Interviewer: The target is an HTH iclR-type domain-containing protein from Novosphingobium.

Target sequence: MNSSPELGQVHELPTELVLGRYARLARTVQARRRARRVLLPSGMLVDVAWDLLLHLLAHRGDPAQTSLEALAAAAELSPTVAVRWLSLLQADGLVQFRPSGWELTPSFLPRMIGHFREHYPEAV

Starting minibinder: GGEELLRRWEDLEKKFSGPFREFTGFAVPATKEDIEEAEKDPKQMENLRRSLKIYEKAYEEDKKEYEALQ

In silico complex, binder last:
């Protein structure tokens, strides 16, 4: 009987250890983006949606960094503009509000980790 | 406390209704369950109160913009 390896279809469930590693990577990526932004001319557009998602991964579990005010500051938005962006991301199922702070949804978080694993395989 | 905060969040949700909600695309995120959970932790209650103030400010700014376009 000829057999190929068939891997079971088990979705990887991120452990807290894995989440911590990717949060640290996200903080490094965030710092590099900020350093590059200082170099660029004033008024150059940045990807606001990505900056908000990145910040939530980078500071997962830190209520001081995942409040609406902290997210607005991280993306260089007024708080009321940040409300509009978070509403859009929430409607798309990417983020959700919790009393402890905003967070990536359970459905999106593994996809974002997969993105980092694909594009930064040696860093983690 | 928590009952007052819930009432203010519910009042805000009513203000983001009808054509105004469609104009802003906005949904108020806090639920009764969120507020009940937050009552267990002063830091979470503080986050809800600060968030509410920002959402109330966002309502006033968006209302002015919406009415100016009518």

All structures and binding effects here are predictions rather than measurements, and may be mistaken.

What do the binder mutations A27->E and D62->E do?

Designer: They improve predicted binding, and this design becomes the reference. In the binder's loop, A27 only grazes target S87 and Q90, whereas E27 rests against S87 and forms a backbone hydrogen bond with it. In helix 4, the longer E62 keeps the salt bridge to target R84 and reaches T80, though binder E61 loses its packing on T80 and E65 its bridge to R84. Either mutation could account for the gain.

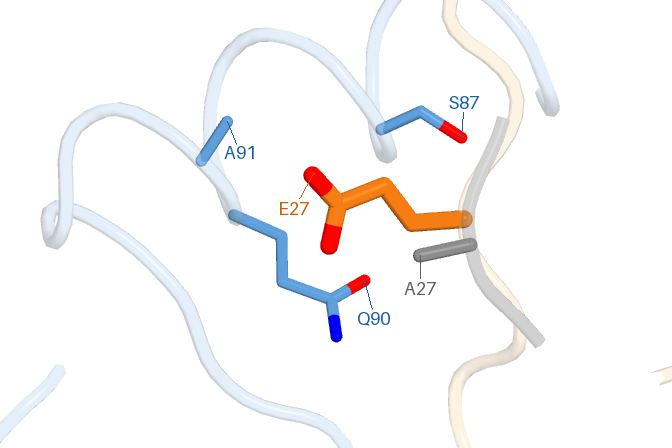
A27->E beside target S87, Q90 and A91, with the old side chain gray, the new one orange and target residues blue. These views use one predicted model apiece and draw its polar contacts as dashes; the text follows the consensus of the predictions, so the two can differ.

Interviewer: How about P29->Y with A38->S?

Designer: Predicted binding is reduced, so the reference stays. The binder's loop proline sits against target F97 and W102, while tyrosine only skims F97 and Q90. In helix 3, serine largely gives up alanine's contact with target P99. Binder S51 gains contact with F97 as A30 loses it, but looser nonpolar packing overall may be the cost.

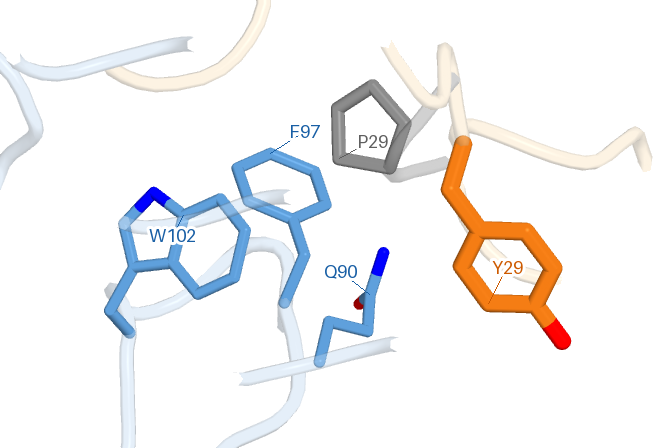
P29->Y with target Q90, F97 and W102.

Interviewer: And A58->Q alone?

Designer: It is predicted to impair binding and is dropped. Binder A58, in helix 4, lies against target T80 and V83. With glutamine, the complex cannot be modelled reliably, perhaps because a space suited to a methyl group cannot take a longer, polar side chain.

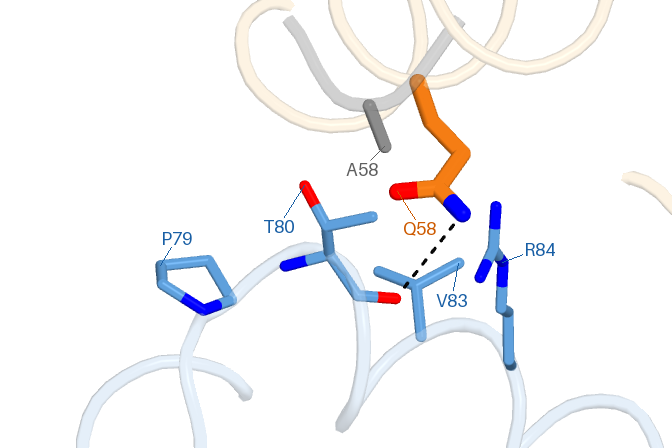
A58->Q with target P79, T80, V83 and R84.

Interviewer: What if P29->T accompanies A58->Q?

Designer: That is a far poorer predicted binder than the reference, again without a dependable structure. The drop exceeds that of A58->Q alone, suggesting that threonine does further harm, possibly by removing the rigid ring that fits target F97 and W102.

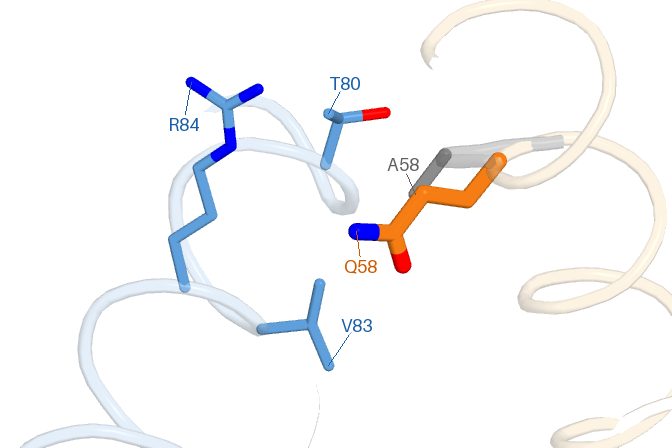
A58->Q with target T80, V83 and R84.

Interviewer: What happens with V28->I and A38->V?

Designer: The modelled interface deteriorates, and neither is kept. Binder loop position 28 still just brushes target Q90, and valine meets target P99 as alanine does. Binder A58 loses touch with target V83, but the contacts at the mutated sites offer no clear explanation.

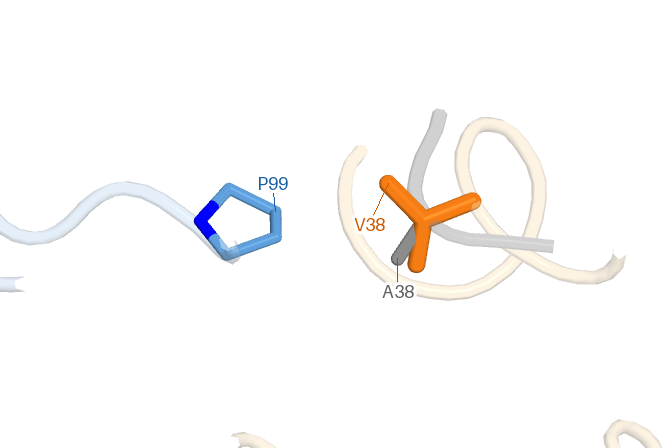
A38->V beside target P99.

Interviewer: How does E37->R with N47->D fare?

Designer: It is predicted to weaken binding greatly, and the binder's placement becomes uncertain. In the reference, E37 in helix 3 hardly reaches target P99, while N47 in helix 4 hydrogen-bonds to that proline's backbone. Aspartate cannot donate a hydrogen bond to a carbonyl, which may matter, though the charge reversal at 37 could also contribute.

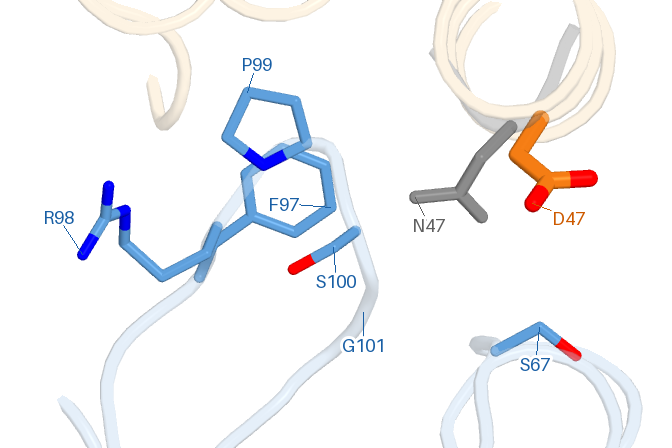
N47->D, overlaid on the earlier design's pose, with target S67 and F97 through G101.

Interviewer: What about D34->N by itself?

Designer: Predicted binding is greatly improved, making this the new reference. Both side chains lie against target P99 from helix 3, and binder E37 now joins them there. Asparagine keeps roughly the same shape without the charge, so it may be easier to bury beside a nonpolar ring. The contacts alone hardly explain so large a gain.

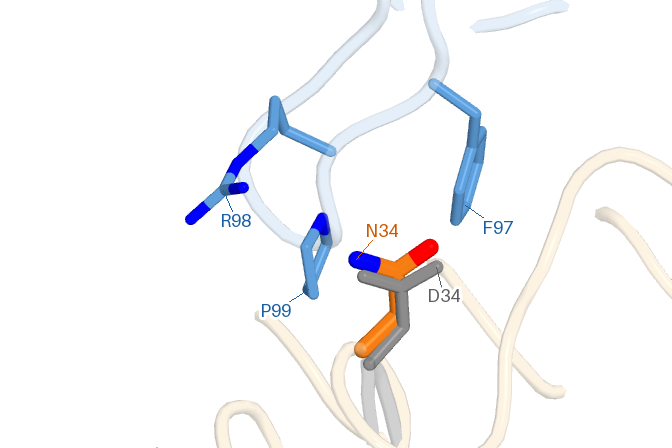
D34->N with target F97, R98 and P99.

Interviewer: And Q44->D?

Designer: Predicted binding is essentially unchanged, so Q44 stays. Either residue meets target P99 and S100 from helix 4, suggesting that this position tolerates a shorter, charged side chain.

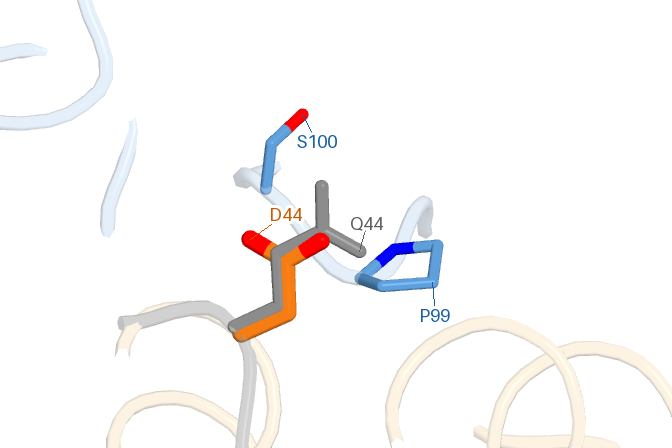
Q44->D beside target P99 and S100.

Interviewer: What comes of L48->W with E62->W?

Designer: The modelled interface deteriorates sharply, leaving no trustworthy arrangement. In the reference's helix 4, L48 contacts target F97, and E62 touches T80 and pairs with R84. Tryptophan may crowd the first site and cannot form a salt bridge at the second, but their effects cannot be separated.

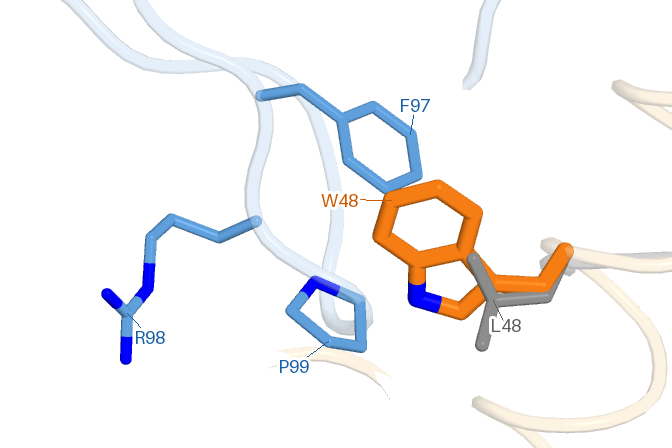
L48->W, overlaid on the earlier design's pose, with target F97, R98 and P99.

Interviewer: How about G25->P and F26->G in the loop?

Designer: They are predicted to impair binding severely and are discarded. Proline reaches target L88, where glycine only grazes S87, but position 26 loses its hold on target V83 and R84. Binder E27 also loses its backbone hydrogen bond to S87, and helix 4's contacts shift. Removing the aromatic ring and altering the loop's flexibility are both plausible causes.

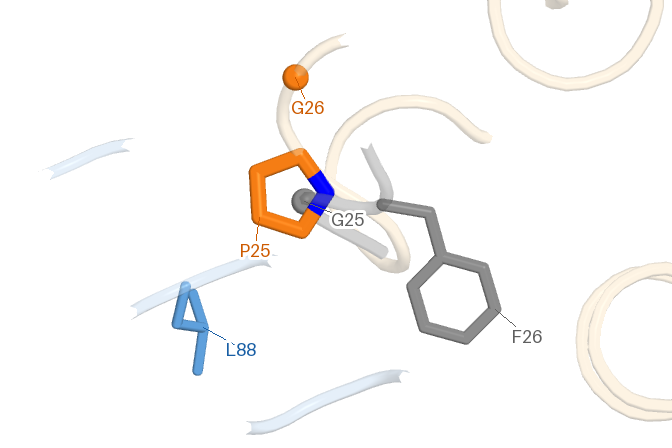
F26->G and G25->P near target L88, with the old binder overlaid on the new pose.

Interviewer: What does Y55->M do?

Designer: Predicted binding is greatly reduced, so tyrosine stays. From helix 4, it covers target L68 and V83, while the methionine design yields no reliable complex. A flexible chain probably cannot fill this hydrophobic patch as the broad ring does.

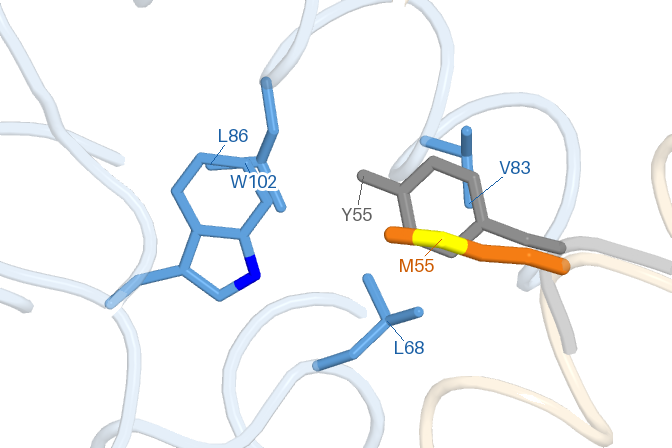
Y55->M with target L68, V83, L86 and W102.

Interviewer: And A38->L with I54->L?

Designer: This is a much poorer predicted binder, and how it would dock is unclear. In the reference, A38 meets target P99, and I54 in helix 4 lies against target L68 and E69. Extra bulk at 38 or different branching at 54 could spoil the fit.

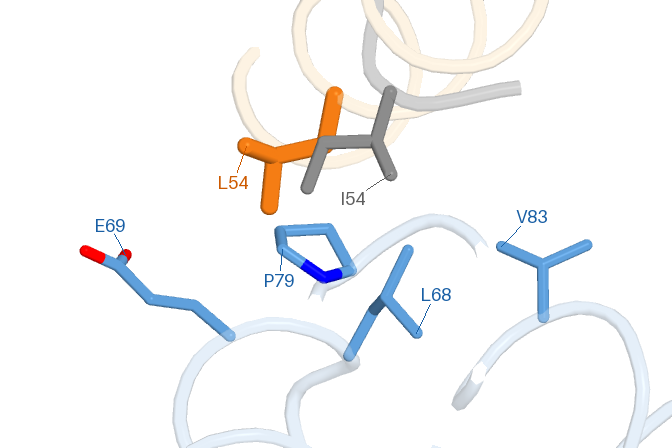
I54->L with target L68, E69, P79 and V83.

Interviewer: What about the loop mutations F16->L and G25->K?

Designer: Together they are predicted to strengthen binding, and both enter the reference. Binder position 16 has no lasting target contact either way, while K25 gains contact with target L88, plausibly through its hydrocarbon stem. Binder K57 and E61 settle against target T80, and E65 takes over the salt bridge to R84, as E62 leaves both and F26 leaves R84. Neither mutation can take sole credit.

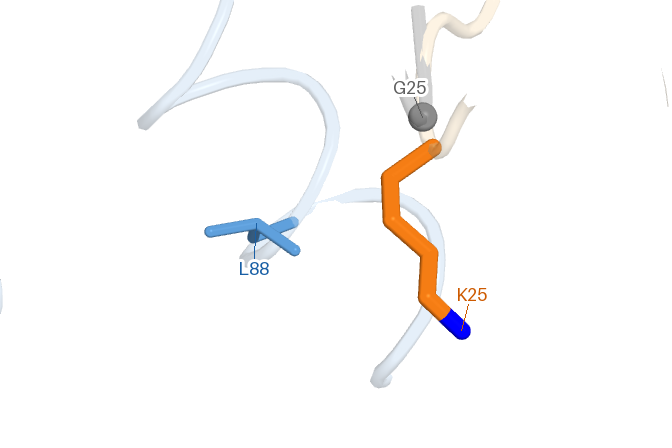
G25->K beside target L88.

Interviewer: How do Q44->H and R50->N compare?

Designer: Predicted binding is much reduced, so the reference holds. Histidine preserves the contacts with target P99 and S100, but in helix 4 the short, neutral N50 cannot replace arginine's salt bridge to target E69. That loss is the likelier cause, although contacts with target T80, Q90 and A91 also go, while binder E62 regains its bridge to R84.

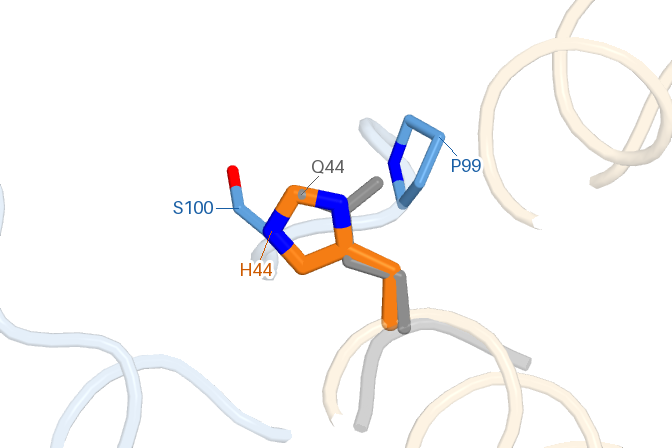
Q44->H beside target P99 and S100.

Interviewer: What follows from E27->L and S51->E?

Designer: They are predicted to weaken binding markedly, with no convincing bound structure. The reference's E27 sits against target S87 and A91, and its backbone hydrogen bond need not depend on glutamate. S51 in helix 4 lies at the fringe of target L68 and F97, where a larger, charged residue may fit badly. Either mutation could be responsible.

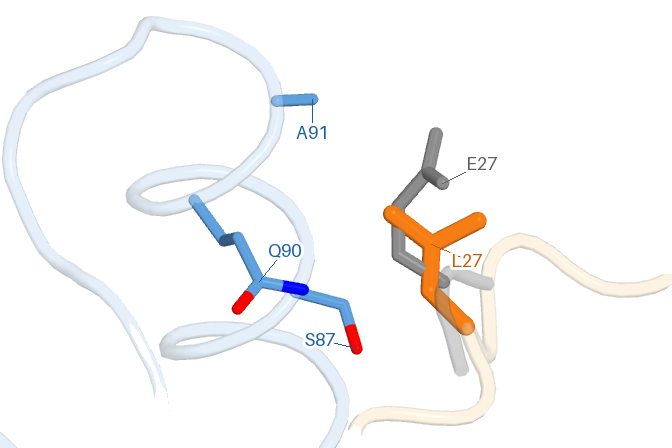
E27->L with target S87, Q90 and A91.

Interviewer: And V28->T with N47->Y?

Designer: The modelled interface deteriorates badly, and neither is retained. Tyrosine spreads over target S67, F97, P99 and G101, and hydrogen-bonds to the backbone of L68 instead of P99. However, T28 lacks the backbone hydrogen bond that V28 now makes to target Q90, and binder A30, Q44 and I54 each lose some packing. The bulky ring may gain its contacts at its neighbours' expense.

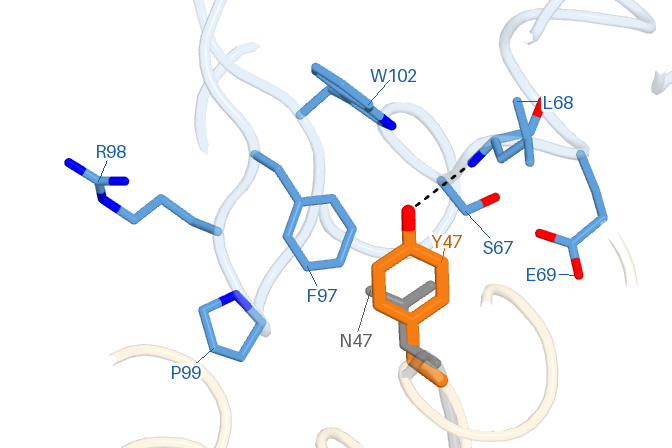
N47->Y with target residues including S67, L68, F97 and P99.

Interviewer: What do K25->T and E37->D give?

Designer: A far poorer predicted binder. Threonine leaves target L88 to hydrogen-bond with R84, which binder E62 also engages. Meanwhile, the loop loses its packing on target S87 and A91 and its hydrogen bond to Q90, and the shorter D37 no longer holds target P99. The gains at R84 apparently cannot offset these losses.

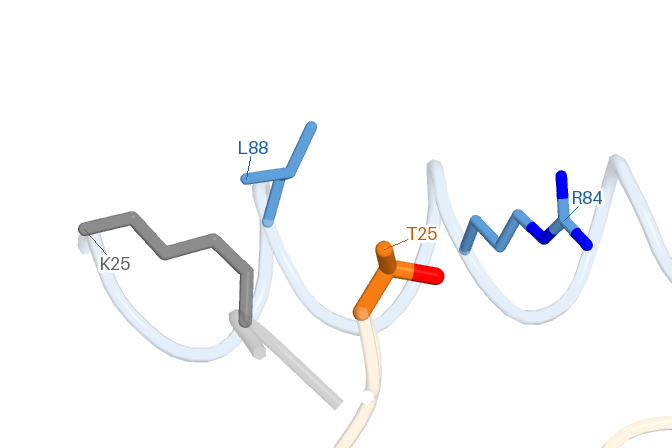
K25->T with target R84 and L88.

Interviewer: Which design is best overall?

Designer: The one carrying F16->L, G25->K, A27->E, D34->N and D62->E. It is a far better predicted binder than the start, with a confidently modelled interface.

Final sequence: GGEELLRRWEDLEKKLSGPFREFTKFEVPATKENIEEAEKDPKQMENLRRSLKIYEKAYEEEKKEYEALQ

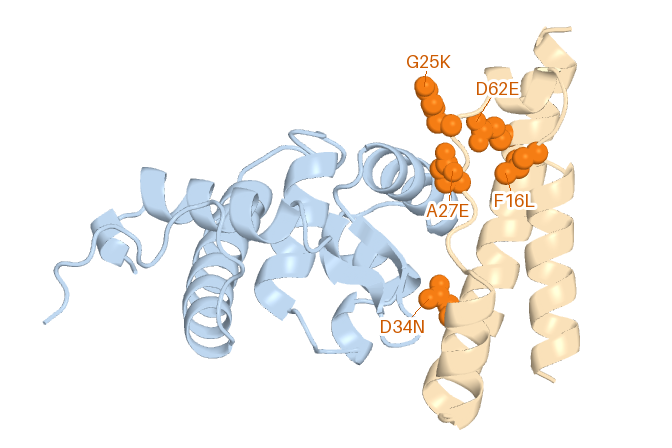
The final complex, with the target pale blue, the binder pale orange and side chains that differ from the start as orange spheres.

Interviewer: So what does this target want from a binder?

Designer: The predictions favor close nonpolar packing: aromatic F26 and Y55 on target V83, I54 and Y55 on target L68, and P29, A30 and L48 on target F97. Around target P99, they favor neutral N34, a small A38 and a hydrogen-bond donor at 47, with some latitude at 44. The preferred loop reaches target L88 through K25 and makes backbone hydrogen bonds to S87 and Q90. In helix 4, R50 and E65 complement the charges of target E69 and R84, while E61 hydrogen-bonds to T80.

Single mutations give the clearest support to asparagine at 34, tyrosine at 55 and alanine at 58. Paired mutations argue more tentatively against adding bulk at 38, 47 or 48, removing the rings at 26 or 29, placing acids at 47 or 51, or giving up the positive charge at 50.